# Side-chain chemistry at the interface of a nanobody and a phage protein

The target is a phage protein from Paenibacillus.

Target sequence: MSIDGIEELSNSRLNEIKENVRNLENNRSVSFDEMFNSYFMTRFTNFESIDEFFDRSGFNADTEEDFEAIHREELDAYVAKQTKFDSWEEMVGKATEEYIFKLLGF

Starting nanobody, numbered sequentially along the chain: QVQLQESGGGLVQAGGSLRLSCAASGSRFRTIRTGWYRQAPGKQRELLASIIVGGLILYADSVKDRFTISRDNAKNTVYLQINSLKPEDTAVYYCNSLDQRPSLRYEDYWGQGTQVTVSS

Co-folded model of the target and the binder:
């Protein structure tokens, strides 16, 4: 879902959006569970949770370094097999878009 | 690592226009937000415009009628069109990218900046 412009909003609503944008400027990570919530997982994948997704994959994703070391082609193939997406990038993209729109209050 | 390079600044008369470019190079996974900032001497860095994932574009109130941010994904370049320039727009203009790693960790990248000087 895309937003083409700014709708007419109350001052309270505009201040909330501006504060949420300011919070995006903080350099922080988002956990897999937070990004890939149950609603996302059941709509787009064969699993009920991101934990189940990784448990069934056989990938070593215990640490950030372990996750980053996963061969992209193998992860993408698993995603394509088990989800509606063609790649991990596409899956993250959809989840991130939904997450950020929710943070911004849409 | 992502490298950002701004260009398009320079000296311009009041009322004039410039098109600033921010070209990205290096390995990227996903960009969450790209923004343009400026900093005049002795002032705090000021957010001017940003493009957020999903296509949302936000402007600072001070520039919303004069500045336009846009993106060319094929060229990995983000632009800021700055029109109706005033002497108070004189500053170093920076682009910033908030990127996301495959692990979902966020990383900030900044360019070196491009000087815009507006003469009366």
């Amino acid at each position: 879902m895309s937003i083409d412009g700014i709708e007419e909003l109350s001052n309270s609503r505009l201040n909330e959006i501006k504060e949420n944008v300011r919070n995006l400027e903080n350099n922080r990570s988002v956990s897999f569970d937070e990004m890939f919530n149950s609603y996302f997982m059941t709509r787009f994948t064969n699993f009920e949770s991101i934990d189940e997704f990784f448990d069934r994959s056989g990938f070593n994703a215990d640490t950030e370094e372990d996750f980053e070391a996963i061969h992209r082609e193998e992860l993408d193939a698993y995603v394509a097999k088990q989800t509606k997406f063609d790649s991990w990038e596409e899956m993250v993209g959809k989840a991130t878009e939904e997450y950020i729109f929710k943070l911004l209050g849409f | 690592q992502v490298q950002l390079q701004e260009s398009g600044g320079g000296l311009v008369q009041a009322g004039g226009s410039l098109r600033l470019s921010c070209a990205a190079s290096g390995s990227r996974f996903r960009t969450i937000r790209t923004g343009w900032y400026r900093q005049a001497p002795g002032k705090q860095r000021e957010l001017l415009a940003s493009i957020i994932v999903g296509g949302l574009i936000l402007y600072a109130d001070s520039v919303k009628d004069r500045f336009t941010i846009s993106r060319d994904n094929a060229k990995n370049t983000v632009y800021l069109q700055i029109n109706s320039l005033k002497p108070e727009d004189t500053a170093v203009y920076y682009c910033n990218s908030l990127d996301q790693r495959p692990s979902l960790r966020y990383e900030d990248y900044w360019g070196q900046g491009t000087q815009v000087t507006v003469s009366s």

All complexes are modeled, and the binding outcomes drawn from them are predictions rather than measurements.

## The CDR3 and CDR1 loops

The first round makes the substitution P102F in CDR3, where the binder's proline rests against target R72 and forms a backbone hydrogen bond to target W88. For this binder, P102F is predicted to hinder binding severely, so the starting design remains the baseline. No reliable pose emerges, leaving only the conjecture that a rigid aromatic ring fits poorly here.

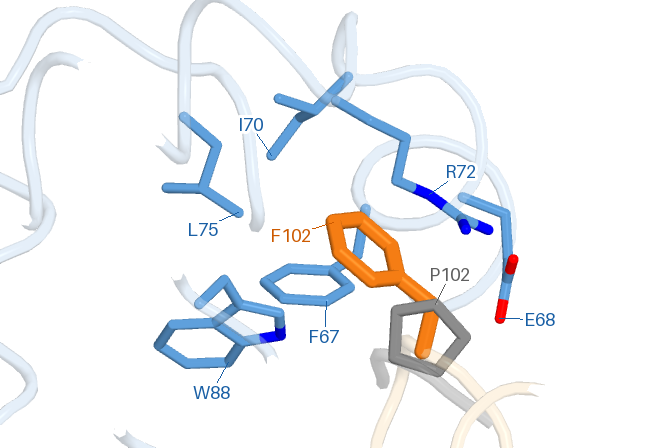
P102F near target F67, R72 and W88, with the old side chain in gray, the new one in orange and target residues in blue. Throughout, dashed lines are the polar contacts of just the one model drawn; the text follows the consensus of the predictions, so the two can differ.

Round 2 introduces F29I in CDR1, replacing a ring that lies against target W88, E89 and V92. Once this change is made, the binder is expected to hold the target far more loosely, and F29 is kept. The variant cannot be placed with confidence, but a smaller, branched side chain may be unable to cover the same surface.

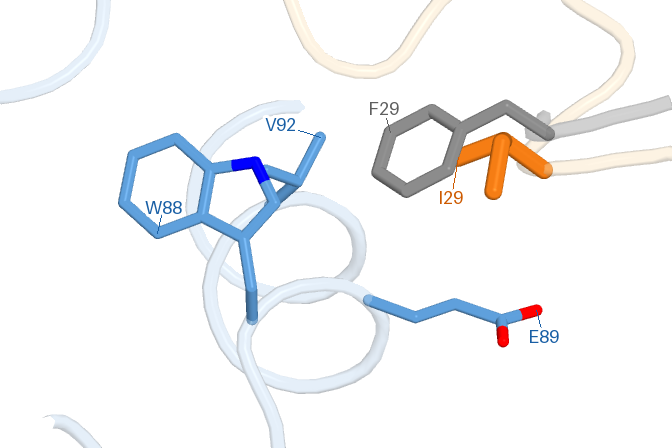
F29I beside target W88, E89 and V92.

Round 3 tests L98E at a CDR3 leucine that grazes target L24. The predicted binding outlook is neutral, and the baseline stands. The glutamate only brushes target L24, E25 and N27, while binder L56 and I57 gain contacts with target I6 and D4, respectively. The charge is probably tolerated because it stays at the margin of the interface.

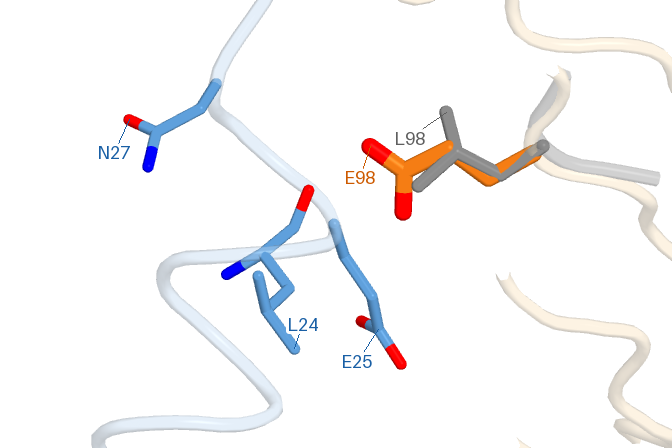
L98E beside target L24, E25 and N27.

Round 4 makes Q100I, replacing a CDR3 glutamine that hydrogen-bonds to target T96. With Q100I in place, modeled binding is far stronger, and the variant becomes the baseline. The isoleucine makes only light contact with target M35 and T96. Elsewhere, however, binder R33 gains a hydrogen bond to the backbone of target V21, and binder I52 settles against target V21 and L104. The benefit may therefore come from better seating of the neighboring loops.

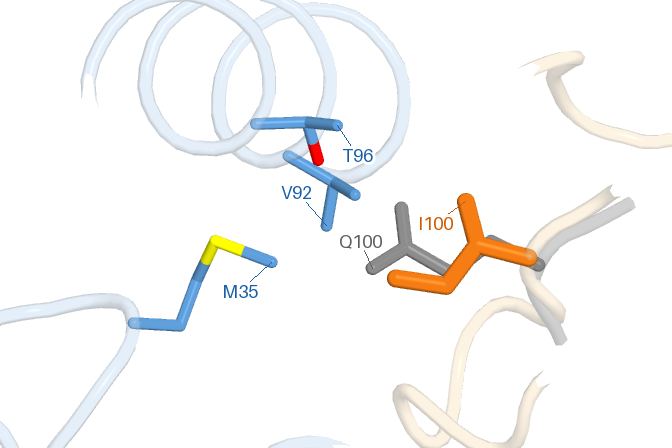
Q100I beside target M35, V92 and T96.

## The face against target V21 and E25, and the CDR3 tip

Round 5 combines R33L/L58V/Y59F. Binder R33 bonds to the target V21 backbone and forms a salt bridge with target E25. In CDR2, L58 lies against target I3 and V21, and Y59 skims target K18. Relative to the baseline, the predicted outcome is a loss, and the set is dropped. L33 lacks both polar links, V58 and F59 meet target I17 and I6, respectively, and binder R101 gains a salt bridge with target E64. Weaker anchoring around target V21 is a plausible cause, though no single substitution can be blamed.

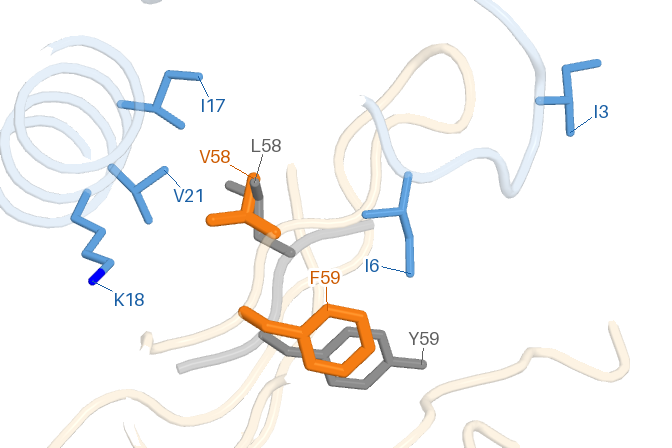
L58V and Y59F among target I3, I6, I17, K18 and V21.

Round 6 tests R33L/P102R/S103T. Besides the arginine linked to target V21 and E25, it replaces the proline at target R72 and W88, and a serine that hydrogen-bonds to target E64 and E68 and touches target F67. For this binder, the combination is computed to be binding-neutral, and it is not retained. Position 33 again loses its polar links, but R102 forms a salt bridge with target E68, despite lying near the like charge of target R72. T103 keeps the bond to target E64 and fits against target F67 and E68. Gains in CDR3 may offset losses around target V21.

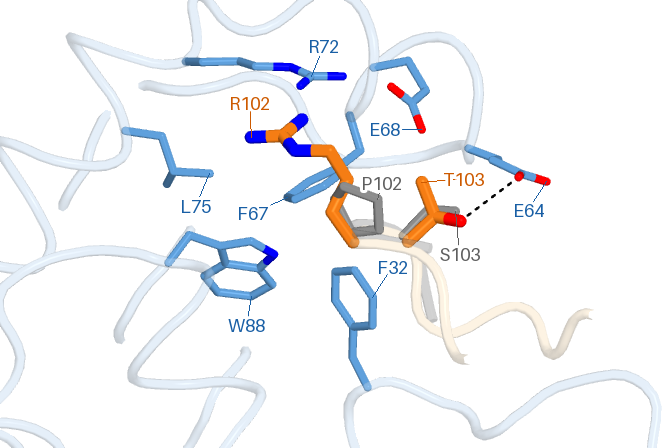
P102R and S103T near target E64, F67, E68, R72 and W88.

Round 7 introduces R33M/G54K/L98E. In the baseline, R33 holds target V21 and E25, G54 just reaches target E97 and F101, and L98 leans on target L24. Once these substitutions are made, predicted binding is much looser, and all are discarded. M33 touches target V21 without polar bonds, K54 meets target E97 and F101, and binder I52 and L58 release target V21. L98E alone is neutral in round 3, but here it may be less comfortable near target E25, which no longer has R33 to balance its charge.

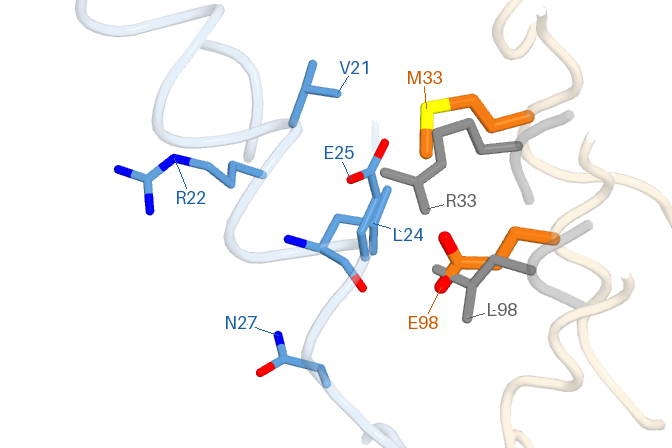
R33M and L98E near target V21, L24 and E25.

Round 8 shortens three side chains through I32V/R33S/L98V. The original residues contact target I100, the target V21 and E25 pair, and target L24, respectively. The modeled binding outlook is negative, leaving the baseline unchanged. V32 still reaches target I100, but S33 and V98 find no lasting partner. The loss probably reflects a poorer grip on the target helix bearing V21, L24 and E25.

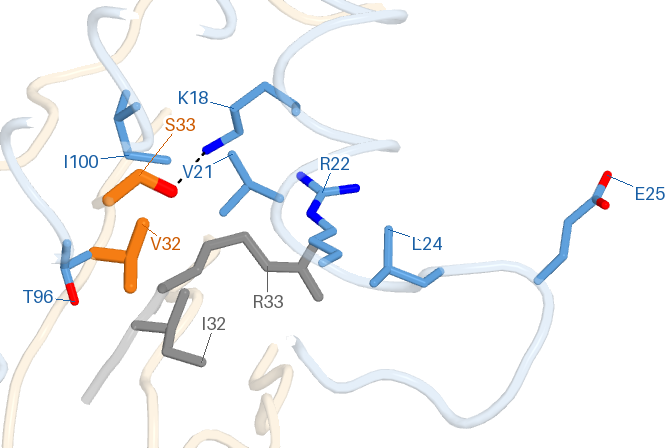
I32V and R33S near target V21, E25, T96 and I100.

Round 9 applies P102F to the current baseline, whose proline still contacts target R72 and W88. With phenylalanine in place, computed binding is far weaker, and proline stays. The ring lies among target F67, E68, R72, L75 and W88, and the backbone bond survives. Yet binder R33 and I52 lose contacts with target V21, and binder L98 leaves target L24. Accommodating the ring may pull the binder away from the other side of the site.

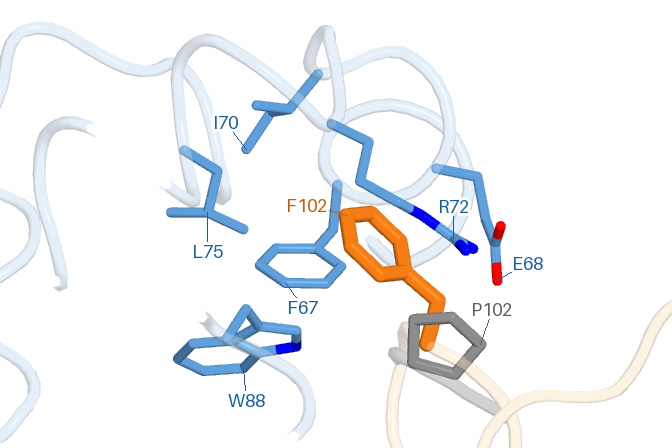
P102F among target F67, E68, R72, L75 and W88.

Round 10 makes D99V at a CDR3 position with no persistent target contact. Against the baseline, the expected outcome is a loss, so aspartate is kept. Valine likewise finds no partner, and binder R33 loses its bond to target V21 while gaining packing against target E25. Direct contacts at position 99 do not explain the result, although the aspartate may help shape the loop.

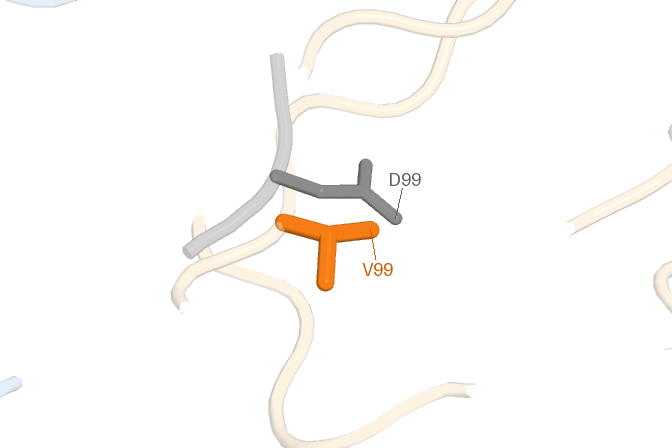
D99V, with no target residue close enough to be drawn.

## Contacts around target G93 and the target R28 loop

Round 11 tests R30V in CDR1. The arginine engages target E89 through a salt bridge and a hydrogen bond to its backbone, and it rests on target G93. For this binder, R30V is predicted to help binding, and it joins the baseline. The valine sits against target V92, G93 and T96, and binder V53 also reaches target T96. A compact nonpolar group seems to suit this helical surface, where glycine allows close approach, better than a long, flexible, charged one.

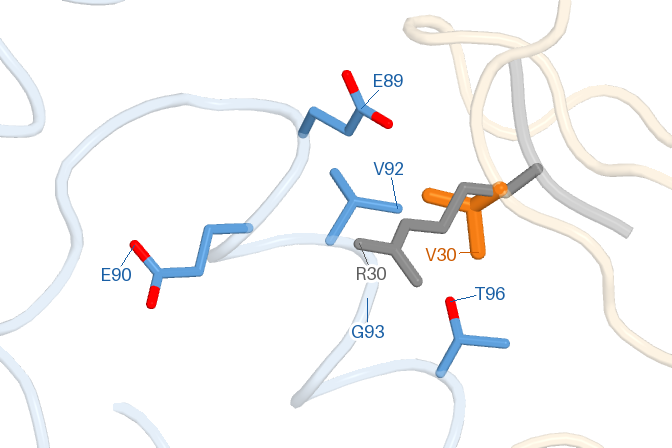
R30V beside target E89, V92, G93 and T96.

Round 12 combines I100L/R101K/Y106L. Binder I100 grazes target V30, M35, V92 and T96, and R101 pairs with target E68. Y106 lies along target N27, R28 and S29, sharing a main-chain hydrogen bond with R28. Once altered in this way, the binder is predicted to bind more loosely, and the baseline holds. L100 meets target T96 and L106 preserves the main-chain bond, but K101 loses the salt bridge, and binder D61 separates from target K18. The missing ion pairs, the missing ring, or both could be responsible.

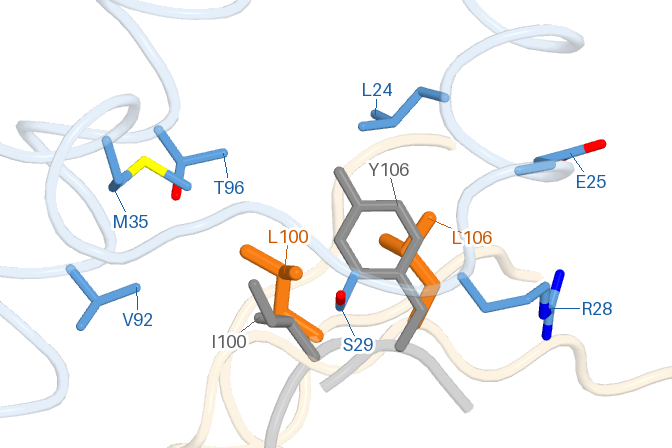
Y106L and I100L near target L24, R28, S29, M35 and T96.

Round 13 introduces V53I/S103T/Y106F. V53 contacts target T96, E97 and I100, S103 bonds to target E64 and E68, and Y106 lines target N27 through S29. The computed binding outlook is positive, and all three substitutions enter the baseline. I53 and binder F106 keep their predecessors' partners, while T103 retains the bond to target E64 and trades the one to target E68 for packing. Added nonpolar character at established contacts may explain the gain, but the contributions cannot be separated.

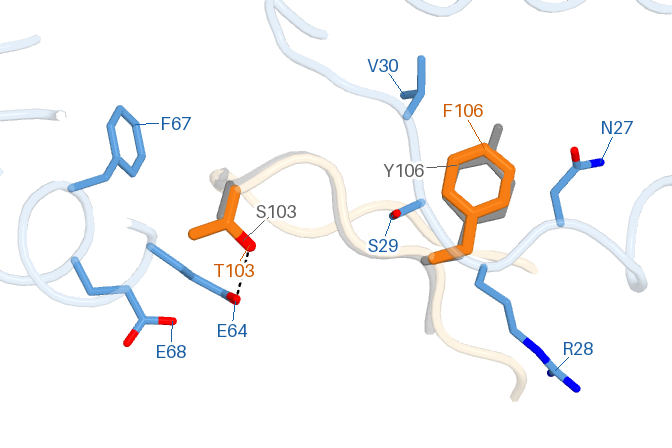
Y106F and S103T near target N27, R28, S29, E64, F67 and E68.

Round 14 makes V30L/R101S/P102R. Binder V30 rests on target V92 and G93, R101 pairs with target E68, and P102 meets target R72 and W88. With these substitutions in place, predicted binding is about the same as for the baseline, which is kept. L30 extends to target E89, S101 gives up the salt bridge, and R102 keeps the backbone bond while approaching the positive charge of target R72. Binder D108 also leaves the like-charged target E25, so favorable and unfavorable changes may cancel.

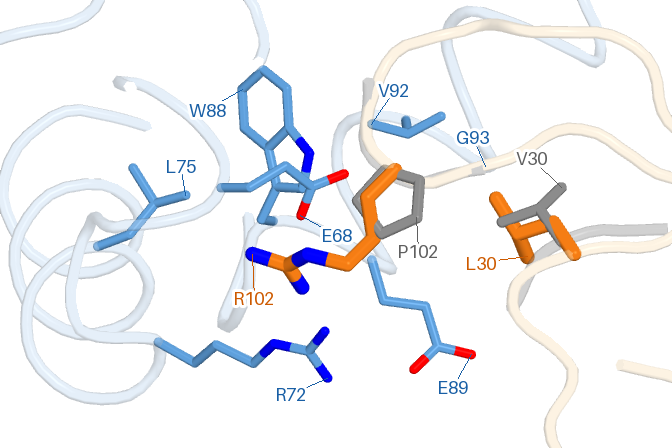
P102R and V30L near target R72, W88, E89, V92 and G93.

## The CDR2 and CDR3 flanks

Round 15 tests L58K, replacing a leucine that lies against target K18 and V21. Compared with the baseline, the modeled outcome is a loss, and leucine remains. The lysine makes no stable contact, binder R33 and I52 lose links to target V21, and binder L47 leaves target R22. A positive charge is probably ill suited to a nonpolar patch bordered by target K18 and R22.

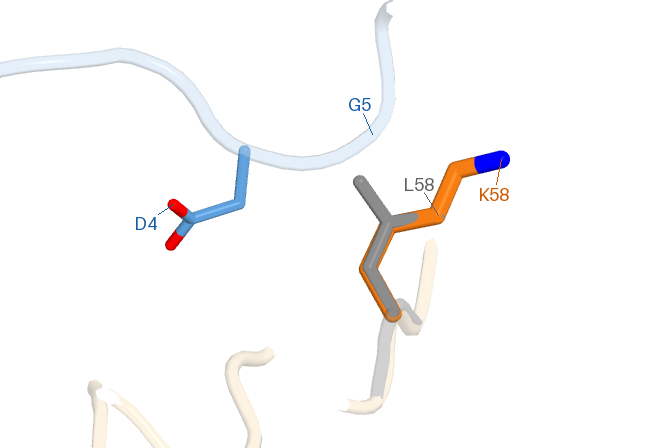
L58K near target D4 and G5, with the old binder laid onto the new pose.

Round 16 makes F106N, removing the binder's ring from its place along target N27, R28 and S29. For this binder, F106N is expected to hinder binding greatly, and it is not carried forward. Asparagine keeps the main-chain bond with target R28 and adds a hydrogen bond to the backbone of target N27, but its packing shrinks to R28 alone. Contacts with target K18, V21 and R22 are also lost. One extra hydrogen bond apparently cannot replace broad aromatic coverage.

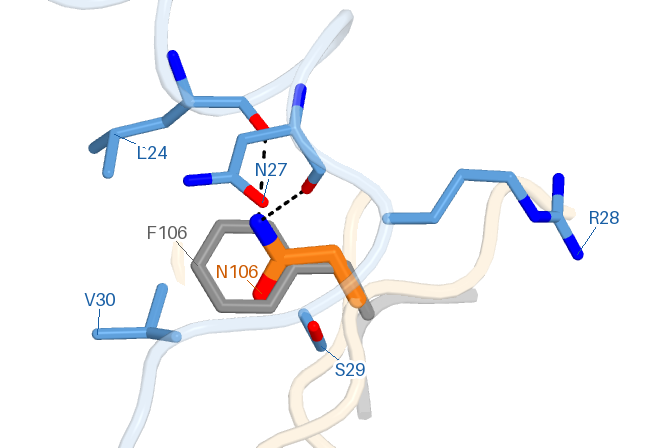
F106N beside target N27, R28 and S29.

## The interface as a whole

The best design carries R30V/V53I/Q100I/S103T/Y106F. It is predicted to bind far better than the starting nanobody, and its interface is modeled with confidence.

Final sequence: QVQLQESGGGLVQAGGSLRLSCAASGSRFVTIRTGWYRQAPGKQRELLASIIIGGLILYADSVKDRFTISRDNAKNTVYLQINSLKPEDTAVYYCNSLDIRPTLRFEDYWGQGTQVTVSS

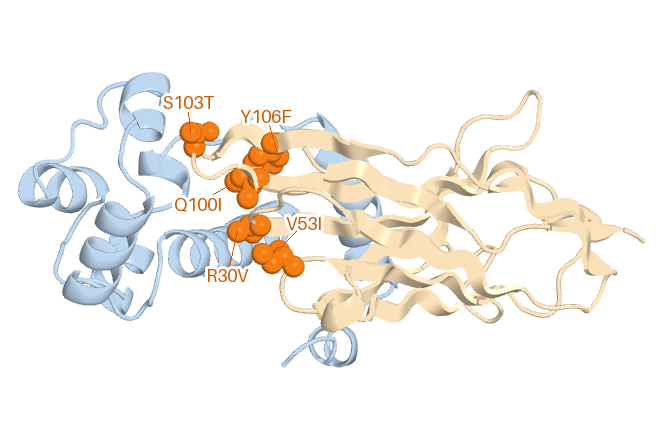
The final complex, with the target in pale blue, the binder in pale orange and side chains that differ from the start as orange spheres.

Along the target helix from W88 to I100, the predictions favor nonpolar binder side chains: phenylalanine at 29, a compact aliphatic residue at 30, and isoleucine at 32, 53 and 100. Among the retained substitutions, only Q100I and R30V show a predicted benefit in isolation. On the target helix from K18 to E25, the models favor binder R33 for its two polar links, supported by packing from I52, L58 and L98 and a salt bridge from D61. In CDR3, the favored design has R101 and R105 opposite target E68 and E64, a small hydroxyl-bearing residue at 103, leucine at 104 against target V30, F32, M35 and V92, and an aromatic ring at 106.

The predictions argue against phenylalanine at binder position 102, isoleucine at 29, lysine at 58, valine at 99 and asparagine at 106, and no combination that replaces R33 improves on its baseline. Several unfavorable variants gain local contacts while loosening those around target V21, so the models favor substitutions that fit their own site and leave that patch engaged.